Scientist: A loop tryptophan sits in this site on a tyrosinase copper-binding domain-containing protein from leotiomyceta, touching a methionine and a lysine of our 94-residue minibinder.

The target is: MRLAGVLFSLALLHLASGVPHGSRTTCSNPPVRKEWRQLSAEEKAEYIAAVQCLTTLDPKSGLDGTANRFDDFQAVHSNQTPSIHWVGHFALWHRYFVASYEKSLREECGYTGAQPYWNWSLDASTNLSSTAIFETEIFDPDTGFGGNGAWVEITDPADNPFNLTGRTGGGCVKTGPFTPDKFQLHHSGGGCLKRDFIPWIMNSFAAQSLVDWVQSQPDYTSFARALENIPDFSEPNIHGSGHFGAGGVLGTLGNQYESPGDPLFYLHHGNLDRILWEWQQQDLPTRLHQVGGPIEPLDYSGKNVTLDFTVNIGALAGNATLEQLLSTNGDVLCYTYDTA

The starting binder is: MRRRELTDEEIEKSEKKMLKMAEFHYKYVKKLLKKSKSKEFKKIFKKLDERFEELKEVVDNADPDDYEEILIELMKFLKELQEVLYIAKKEKRR

Here is the predicted structure of the unmutated complex.
Amino acid sequence: MRLAGVLFSLALLHLASGVPHGSRTTCSNPPVRKEWRQLSAEEKAEYIAAVQCLTTLDPKSGLDGTANRFDDFQAVHSNQTPSIHWVGHFALWHRYFVASYEKSLREECGYTGAQPYWNWSLDASTNLSSTAIFETEIFDPDTGFGGNGAWVEITDPADNPFNLTGRTGGGCVKTGPFTPDKFQLHHSGGGCLKRDFIPWIMNSFAAQSLVDWVQSQPDYTSFARALENIPDFSEPNIHGSGHFGAGGVLGTLGNQYESPGDPLFYLHHGNLDRILWEWQQQDLPTRLHQVGGPIEPLDYSGKNVTLDFTVNIGALAGNATLEQLLSTNGDVLCYTYDTA
Amino acid sequence: MRRRELTDEEIEKSEKKMLKMAEFHYKYVKKLLKKSKSKEFKKIFKKLDERFEELKEVVDNADPDDYEEILIELMKFLKELQEVLYIAKKEKRR
Repeated sequence: MRLAGVLFSLALLHLASGVPHGSRTTCSNPPVRKEWRQLSAEEKAEYIAAVQCLTTLDPKSGLDGTANRFDDFQAVHSNQTPSIHWVGHFALWHRYFVASYEKSLREECGYTGAQPYWNWSLDASTNLSSTAIFETEIFDPDTGFGGNGAWVEITDPADNPFNLTGRTGGGCVKTGPFTPDKFQLHHSGGGCLKRDFIPWIMNSFAAQSLVDWVQSQPDYTSFARALENIPDFSEPNIHGSGHFGAGGVLGTLGNQYESPGDPLFYLHHGNLDRILWEWQQQDLPTRLHQVGGPIEPLDYSGKNVTLDFTVNIGALAGNATLEQLLSTNGDVLCYTYDTA
Repeated sequence: MRRRELTDEEIEKSEKKMLKMAEFHYKYVKKLLKKSKSKEFKKIFKKLDERFEELKEVVDNADPDDYEEILIELMKFLKELQEVLYIAKKEKRR
């Protein structure tokens, strides 16, 4: 057996018998986050059962409108919505938020896997009217998250402030594990889970060419801006893909504040996190020590985030710095992606 | 990739597209605020109206060199509209 480097871990570990408390790496076997269709039927069922289990547990956040543990995540995001979008820490705040959800599924609901992600770019069509992206495994009524909501006509223009066309739903989801008889929301008036599929948005916003463009950015600040399509909100962007494509106008995912009320939120943001993670892999270790962008939303003349900037996700977990959140293999975060 | 240097004509079209989006959104926020009896919403409405008139003038007199700055200001306005709309809808439920 040939060992490249006689100085491997043996010398470091054994000679450092008095290991300092802060020197341990806790992430020796990081769980592997997989694309939804790479999960077995058993793994899909286990994940969905764990999400449903969160709705049977008492809330812990103390936030208004929470009746169960799942509501806590929606409420935390809703309370912070004005401060976590179009900021330098957008991507890392959501990374930590999704990781805290994953941890709760494991520790509170017995989930044994990692957080799956929804790689919608595999299914986006250049035929923008195609509904094929909505006919994929993630929307399957038996093994996935169910499909569209019932049709609801919008009669008051104030309910469609962006004047989006091509809506196909807007009411309660009709199929799958999150229909009204199985799943209820409580935050901000509550009710059923809603979906409002808009094919042209889903296909155009989820295009692989947009992912490629975001991953082509040369530094963190330009990556973070591209991820949220700053400065031109009117153009297609990958953050908006799942939100406006599946959530549309009336769907839960399309609500800037309440979107974590749809369990698909966590797979959508899991995919955005995979895109960030892959971007980081292009230039290691530099991209594990690089952040940028404004503390205050859209304030490019003001203060920028720094490595010691502290992310707060309310009662979901302790505070963490951006430096801690840049690595998915450290003391705070412990996972990797199936594209490693 | 898909982002390239824009011509002055393309810049002008983009700015006007964003302004039109802001105008459409503001029209509906204004309608909701008029239905409210809140003194706080009346103050917010006045400030939003003044801000929107400023943005129209800025876009009308735009220098192509100010493209990014102008779009950022339009995005800030859209963000404020979304926040006000959320608050107005919550007050309506109560």

Colleague: Every structure and effect on binding here is computed, not measured, and reflects how a model judges the interface.

Scientist: What do the binder mutations F24V, Y28L, E83H and K90Q mean for target engagement?

Colleague: Stronger engagement is predicted, so this becomes the parent sequence. In helix 1, the smaller V24 and L28 both rest on target P161. In helix 3, H83 and Q90 turn glancing contacts into hydrogen bonds with target Y257 and S188. Either pair could explain the gain.

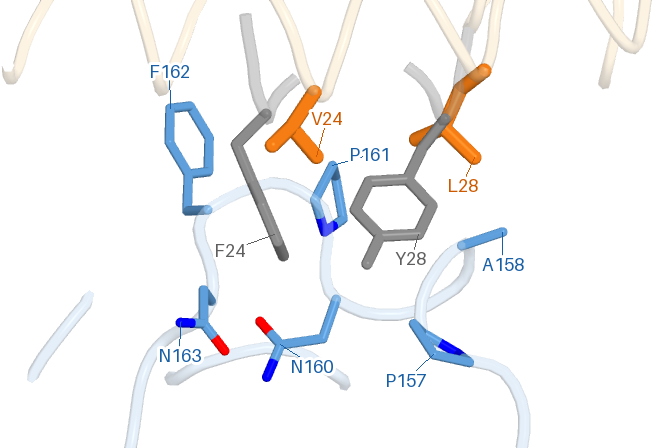
Y28L and F24V near target A158 and P161, with old side chains gray, new ones orange and target residues blue. Here and below, any dashes link polar atoms that lie close in one sampled model; the discussion ignores those that don't recur across predictions.

Scientist: In which direction do E68L, I72L, K76Y and Q90E push binding?

Colleague: Sharply downward, in the prediction. Positions 72, 76 and 90 keep their partners, but L68 cannot make E68's salt bridge to target R225. That may contribute, along with contacts lost at binder R3, S14 and K17.

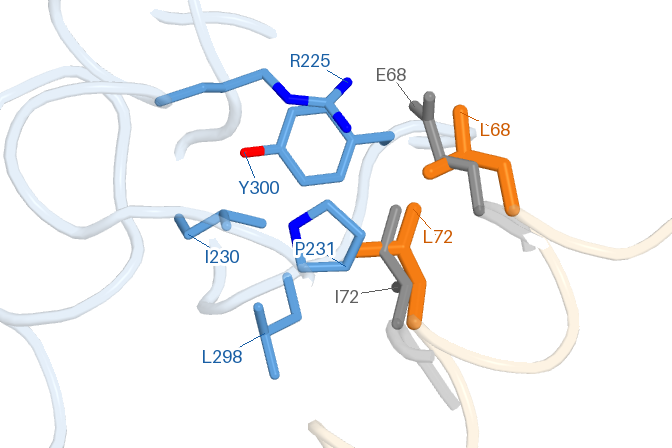
I72L and E68L near target R225, P231 and Y300.

Scientist: Do K79I, H83L and Y86V weaken or strengthen binding?

Colleague: Neither; predicted binding is about steady, and the parent sequence stays. Hydrogen bonds to target S78, Y257, E258 and the P82 backbone disappear, while I79 still touches target W86 and V86 touches Y257. Those bonds may be dispensable, or offset by new contacts elsewhere.

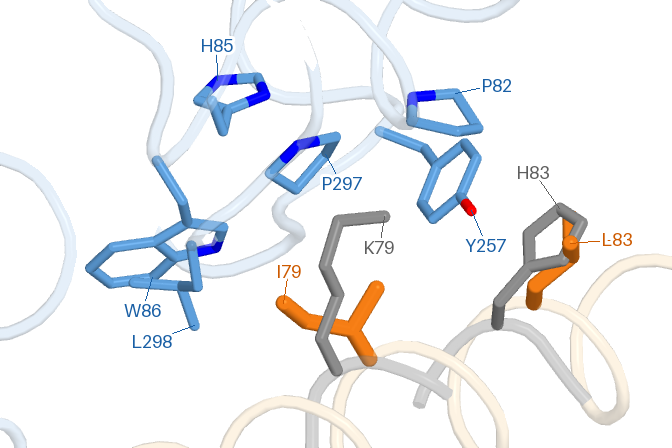
K79I and H83L near target P82, W86 and Y257.

Scientist: Predict the consequence of R3F, S14Q and V24I.

Colleague: Engagement is expected to strengthen, making this the new parent sequence. In the binder's opening loop, R3 touches only target W213, whereas F3 covers S209, L210 and W213, a largely hydrophobic patch that plausibly suits a ring. I24 reaches beyond target P161 to A158 and N163, and Q14 keeps the hydrogen bond to target D232. No single mutation can take the credit.

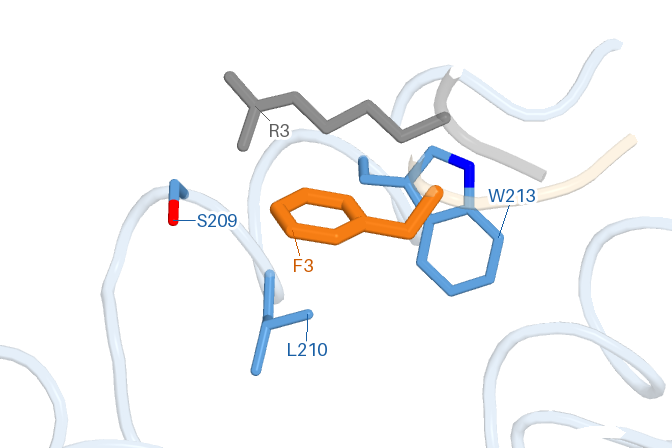
R3F beside target S209, L210 and W213.

Scientist: Which way does binding go with K17S, L28K, K76L and H83M?

Colleague: Steeply down, by prediction, with no reliable placement of the binder. The mutations remove K17's charge opposite target E235 and H83's hydrogen-bonding ring beside target Y257, and put a charge where L28 meets target A158. Any of these might hurt.

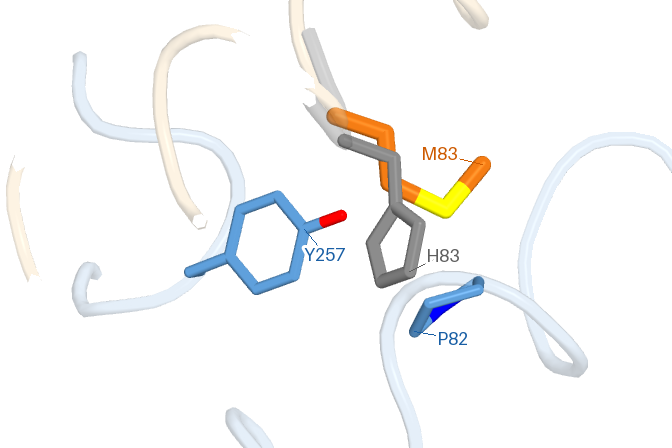
H83M overlaid on the parent's pose, near target P82 and Y257.

Scientist: Is binding weaker or stronger with L28F, E68N, I72V and Y86I?

Colleague: Much weaker, as modelled, and the binder's position is too uncertain to read new contacts. N68 lacks the charge to pair with target R225, and V72 offers less bulk to target P231 and Y300. Y86's hydroxyl goes too, though the earlier valine variant tolerates that.

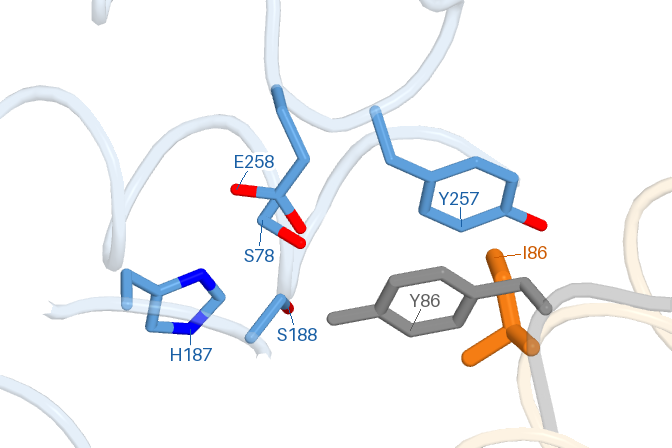
Y86I overlaid on the parent's pose, near target S78, Y257 and E258.

Scientist: What should Q14A, K31M, Y67L and L85Y do to engagement?

Colleague: Far weaker engagement is predicted, without a trustworthy complex. A14 cannot keep Q14's hydrogen bond to target D232, nor M31 the salt bridge to target D156. Binder Y67 and L85 have no stable target partners, so replacing them might disturb the binder's own fold.

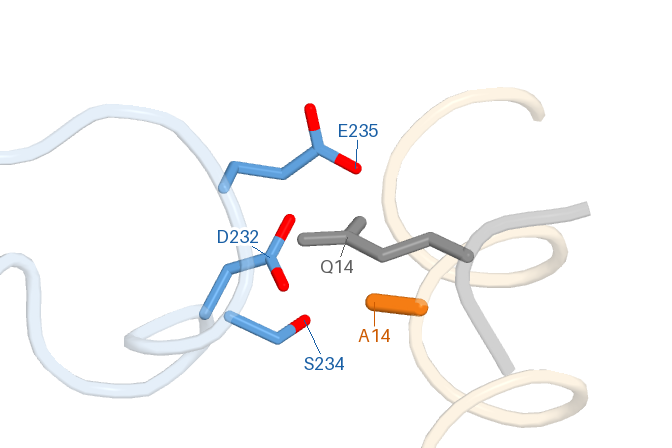
Q14A near target D232, S234 and E235.

Scientist: Where do L28I, I72A and R94S push binding?

Colleague: Far downward, in the model. I28 still meets target A158, and position 94 hardly participates either way. A72 loses isoleucine's packing against target P231 and Y300, making it the likeliest cause, though it is not tested alone.

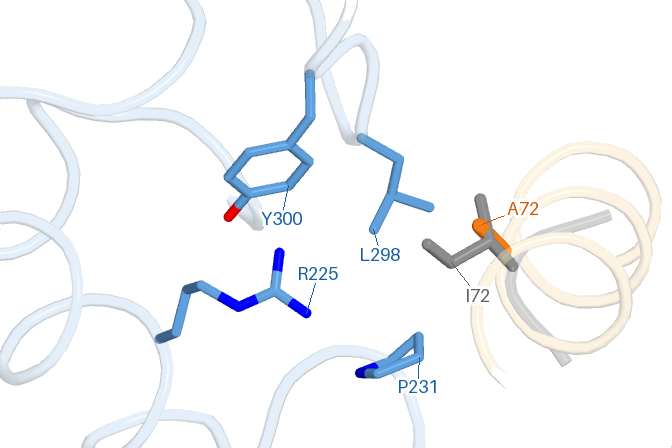
I72A near target P231, L298 and Y300.

Scientist: Do H25R, L28F, L71A and R93W strengthen or weaken binding?

Colleague: They weaken predicted binding. R25 stays against target P161 and F162 but loses histidine's hydrogen bond to the P161 backbone, and W93 gives up arginine's bond to the target S188 backbone. F28 and A71 keep their partners, so the polar losses may matter more.

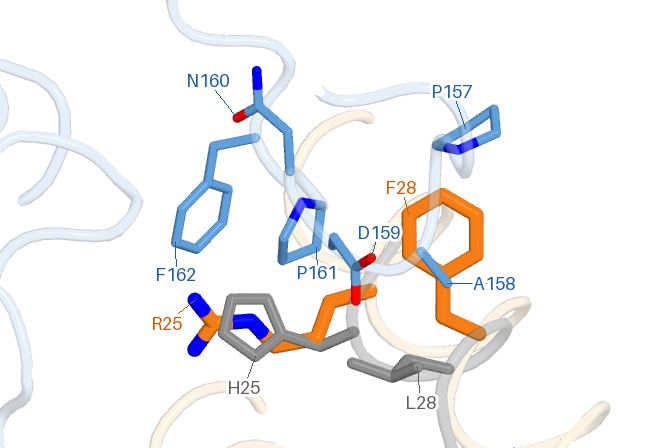
H25R and L28F near target A158, P161 and F162.

Scientist: How does engagement respond to M1F, K20N, M21I and Y86S?

Colleague: It is expected to fall greatly. F1 gains target S222 and R225, while N20 still only brushes target N163. I21 keeps target F162 but loses S234, as does binder K17, and S86 drops tyrosine's hydrogen bonds. Looser helix 1 packing may outweigh the new contacts.

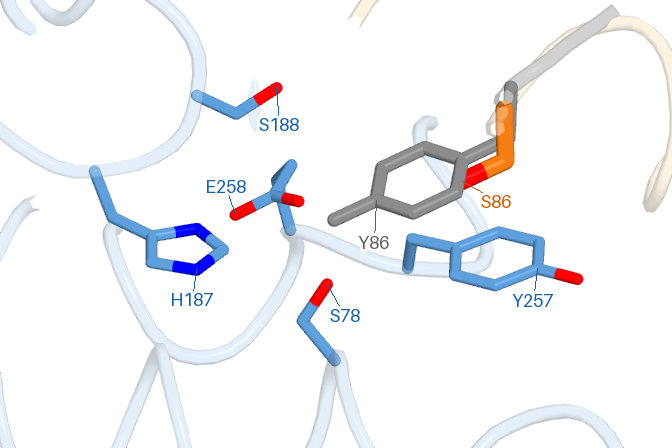
Y86S near target S78, S188, Y257 and E258.

Scientist: In which direction do I24Y, K76F and H83T move binding?

Colleague: Strongly downward, by prediction, and no convincing arrangement emerges. Rings might crowd the places where I24 meets target P161 and K76 meets target L298, while T83 may fall short of target Y257.

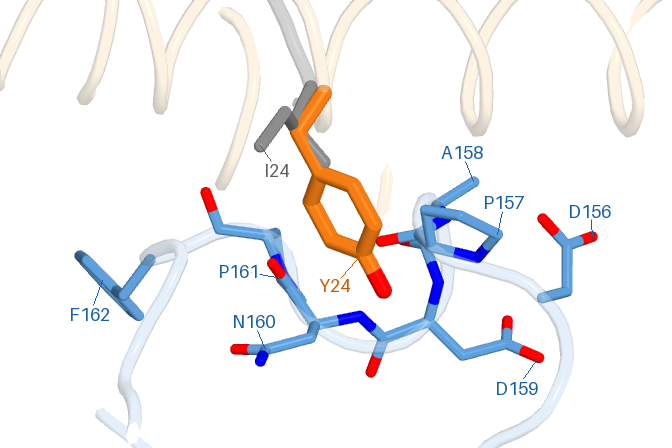
I24Y overlaid on the parent's pose, near target A158 and P161.

Scientist: Does binding weaken or strengthen with F3M, M18Q, Q90M and R94I?

Colleague: Neither; it holds roughly steady in the model, so the parent sequence remains. M3 keeps only target W213, but Q18 adds a hydrogen bond to the target P231 backbone. M90 trades its hydrogen bond for contact with target H187, and I94 has no stable partner. Gains and losses may cancel.

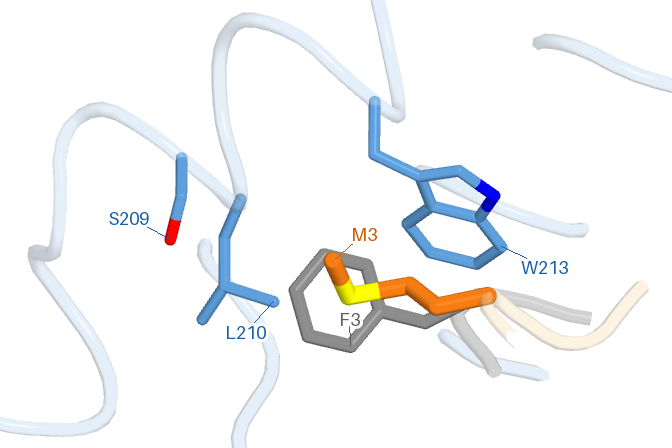
F3M beside target S209, L210 and W213.

Scientist: Predict the effect of M21Y, I72L and M75K on engagement.

Colleague: Weaker engagement is expected, and the binder shifts. M75 nestles among target W86, I230, P231, F233 and L298. K75 keeps only I230 and pairs with target D232, suggesting that charge suits this hydrophobic pocket poorly. Y21 also loses target S234, and L72 trades target P231 for L298.

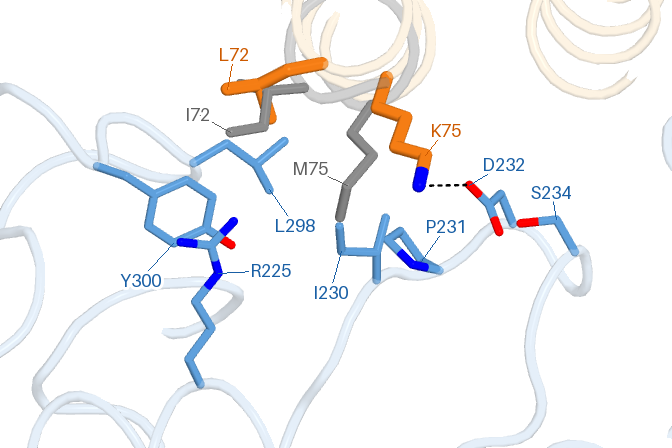
M75K and I72L near target I230, D232 and L298.

Scientist: Which way do H25E, I72R and K79R send binding?

Colleague: Downward, as computed. R72 leaves target P231 and lies near target R225, where like charges probably repel. E25 loses target F162 and the P161 backbone bond, while R79 preserves most of lysine's contacts.

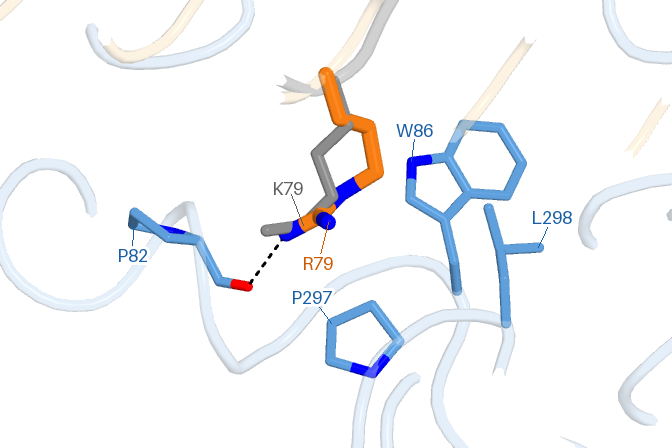
K79R near target P82, W86 and P297.

Scientist: Do K17M, M21H, H25M and I72N weaken or strengthen binding?

Colleague: They greatly weaken predicted binding, leaving no dependable structure to inspect. M17 cannot form a salt bridge with target E235, and M25 lacks the donor for target P161's backbone. H21 and N72 put polar groups where the parent packs against target F162 and P231. Each could contribute.

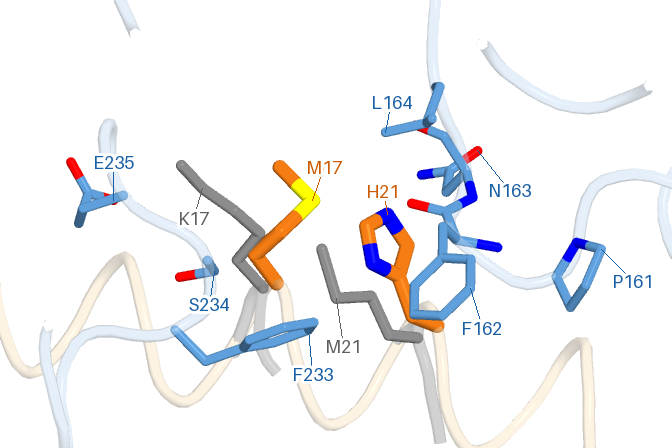
M21H and K17M overlaid on the parent's pose, near target F162, S234 and E235.

Scientist: Which variant comes out best overall?

Colleague: The predictions favor the one carrying R3F, S14Q, F24I, Y28L, E83H and K90Q relative to the start, and its interface is modelled with confidence.

Its sequence is: MRFRELTDEEIEKQEKKMLKMAEIHYKLVKKLLKKSKSKEFKKIFKKLDERFEELKEVVDNADPDDYEEILIELMKFLKELQHVLYIAKQEKRR

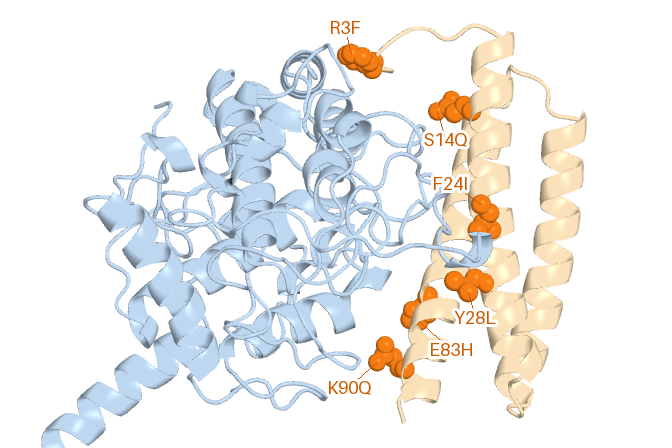
The final complex, with the target pale blue, the binder pale orange and side chains that differ from the start as orange spheres.

Scientist: So what does this target want from a binder?

Colleague: Mutations come in groups, so individual preferences are inferences. The predictions favor a hydrophobic center, with binder M75 in the pocket by target W86 and I72 against target P231 and Y300. Binder E68 and K17 supply charges opposite target R225 and E235.

Along the target stretch from A158 to N163, they favor medium-sized nonpolar side chains at binder 21, 24 and 28, with H25 bonding to the backbone. Binder F3, H83 and Q90 belong to improved variants but appear replaceable, as does Y86.

They argue against shrinking position 72, putting charge at 72 or 75, or removing the charges at 17 and 68. Every variant with a bulky hydrophobic replacement for K76 also fares far worse, though the contacts do not explain why.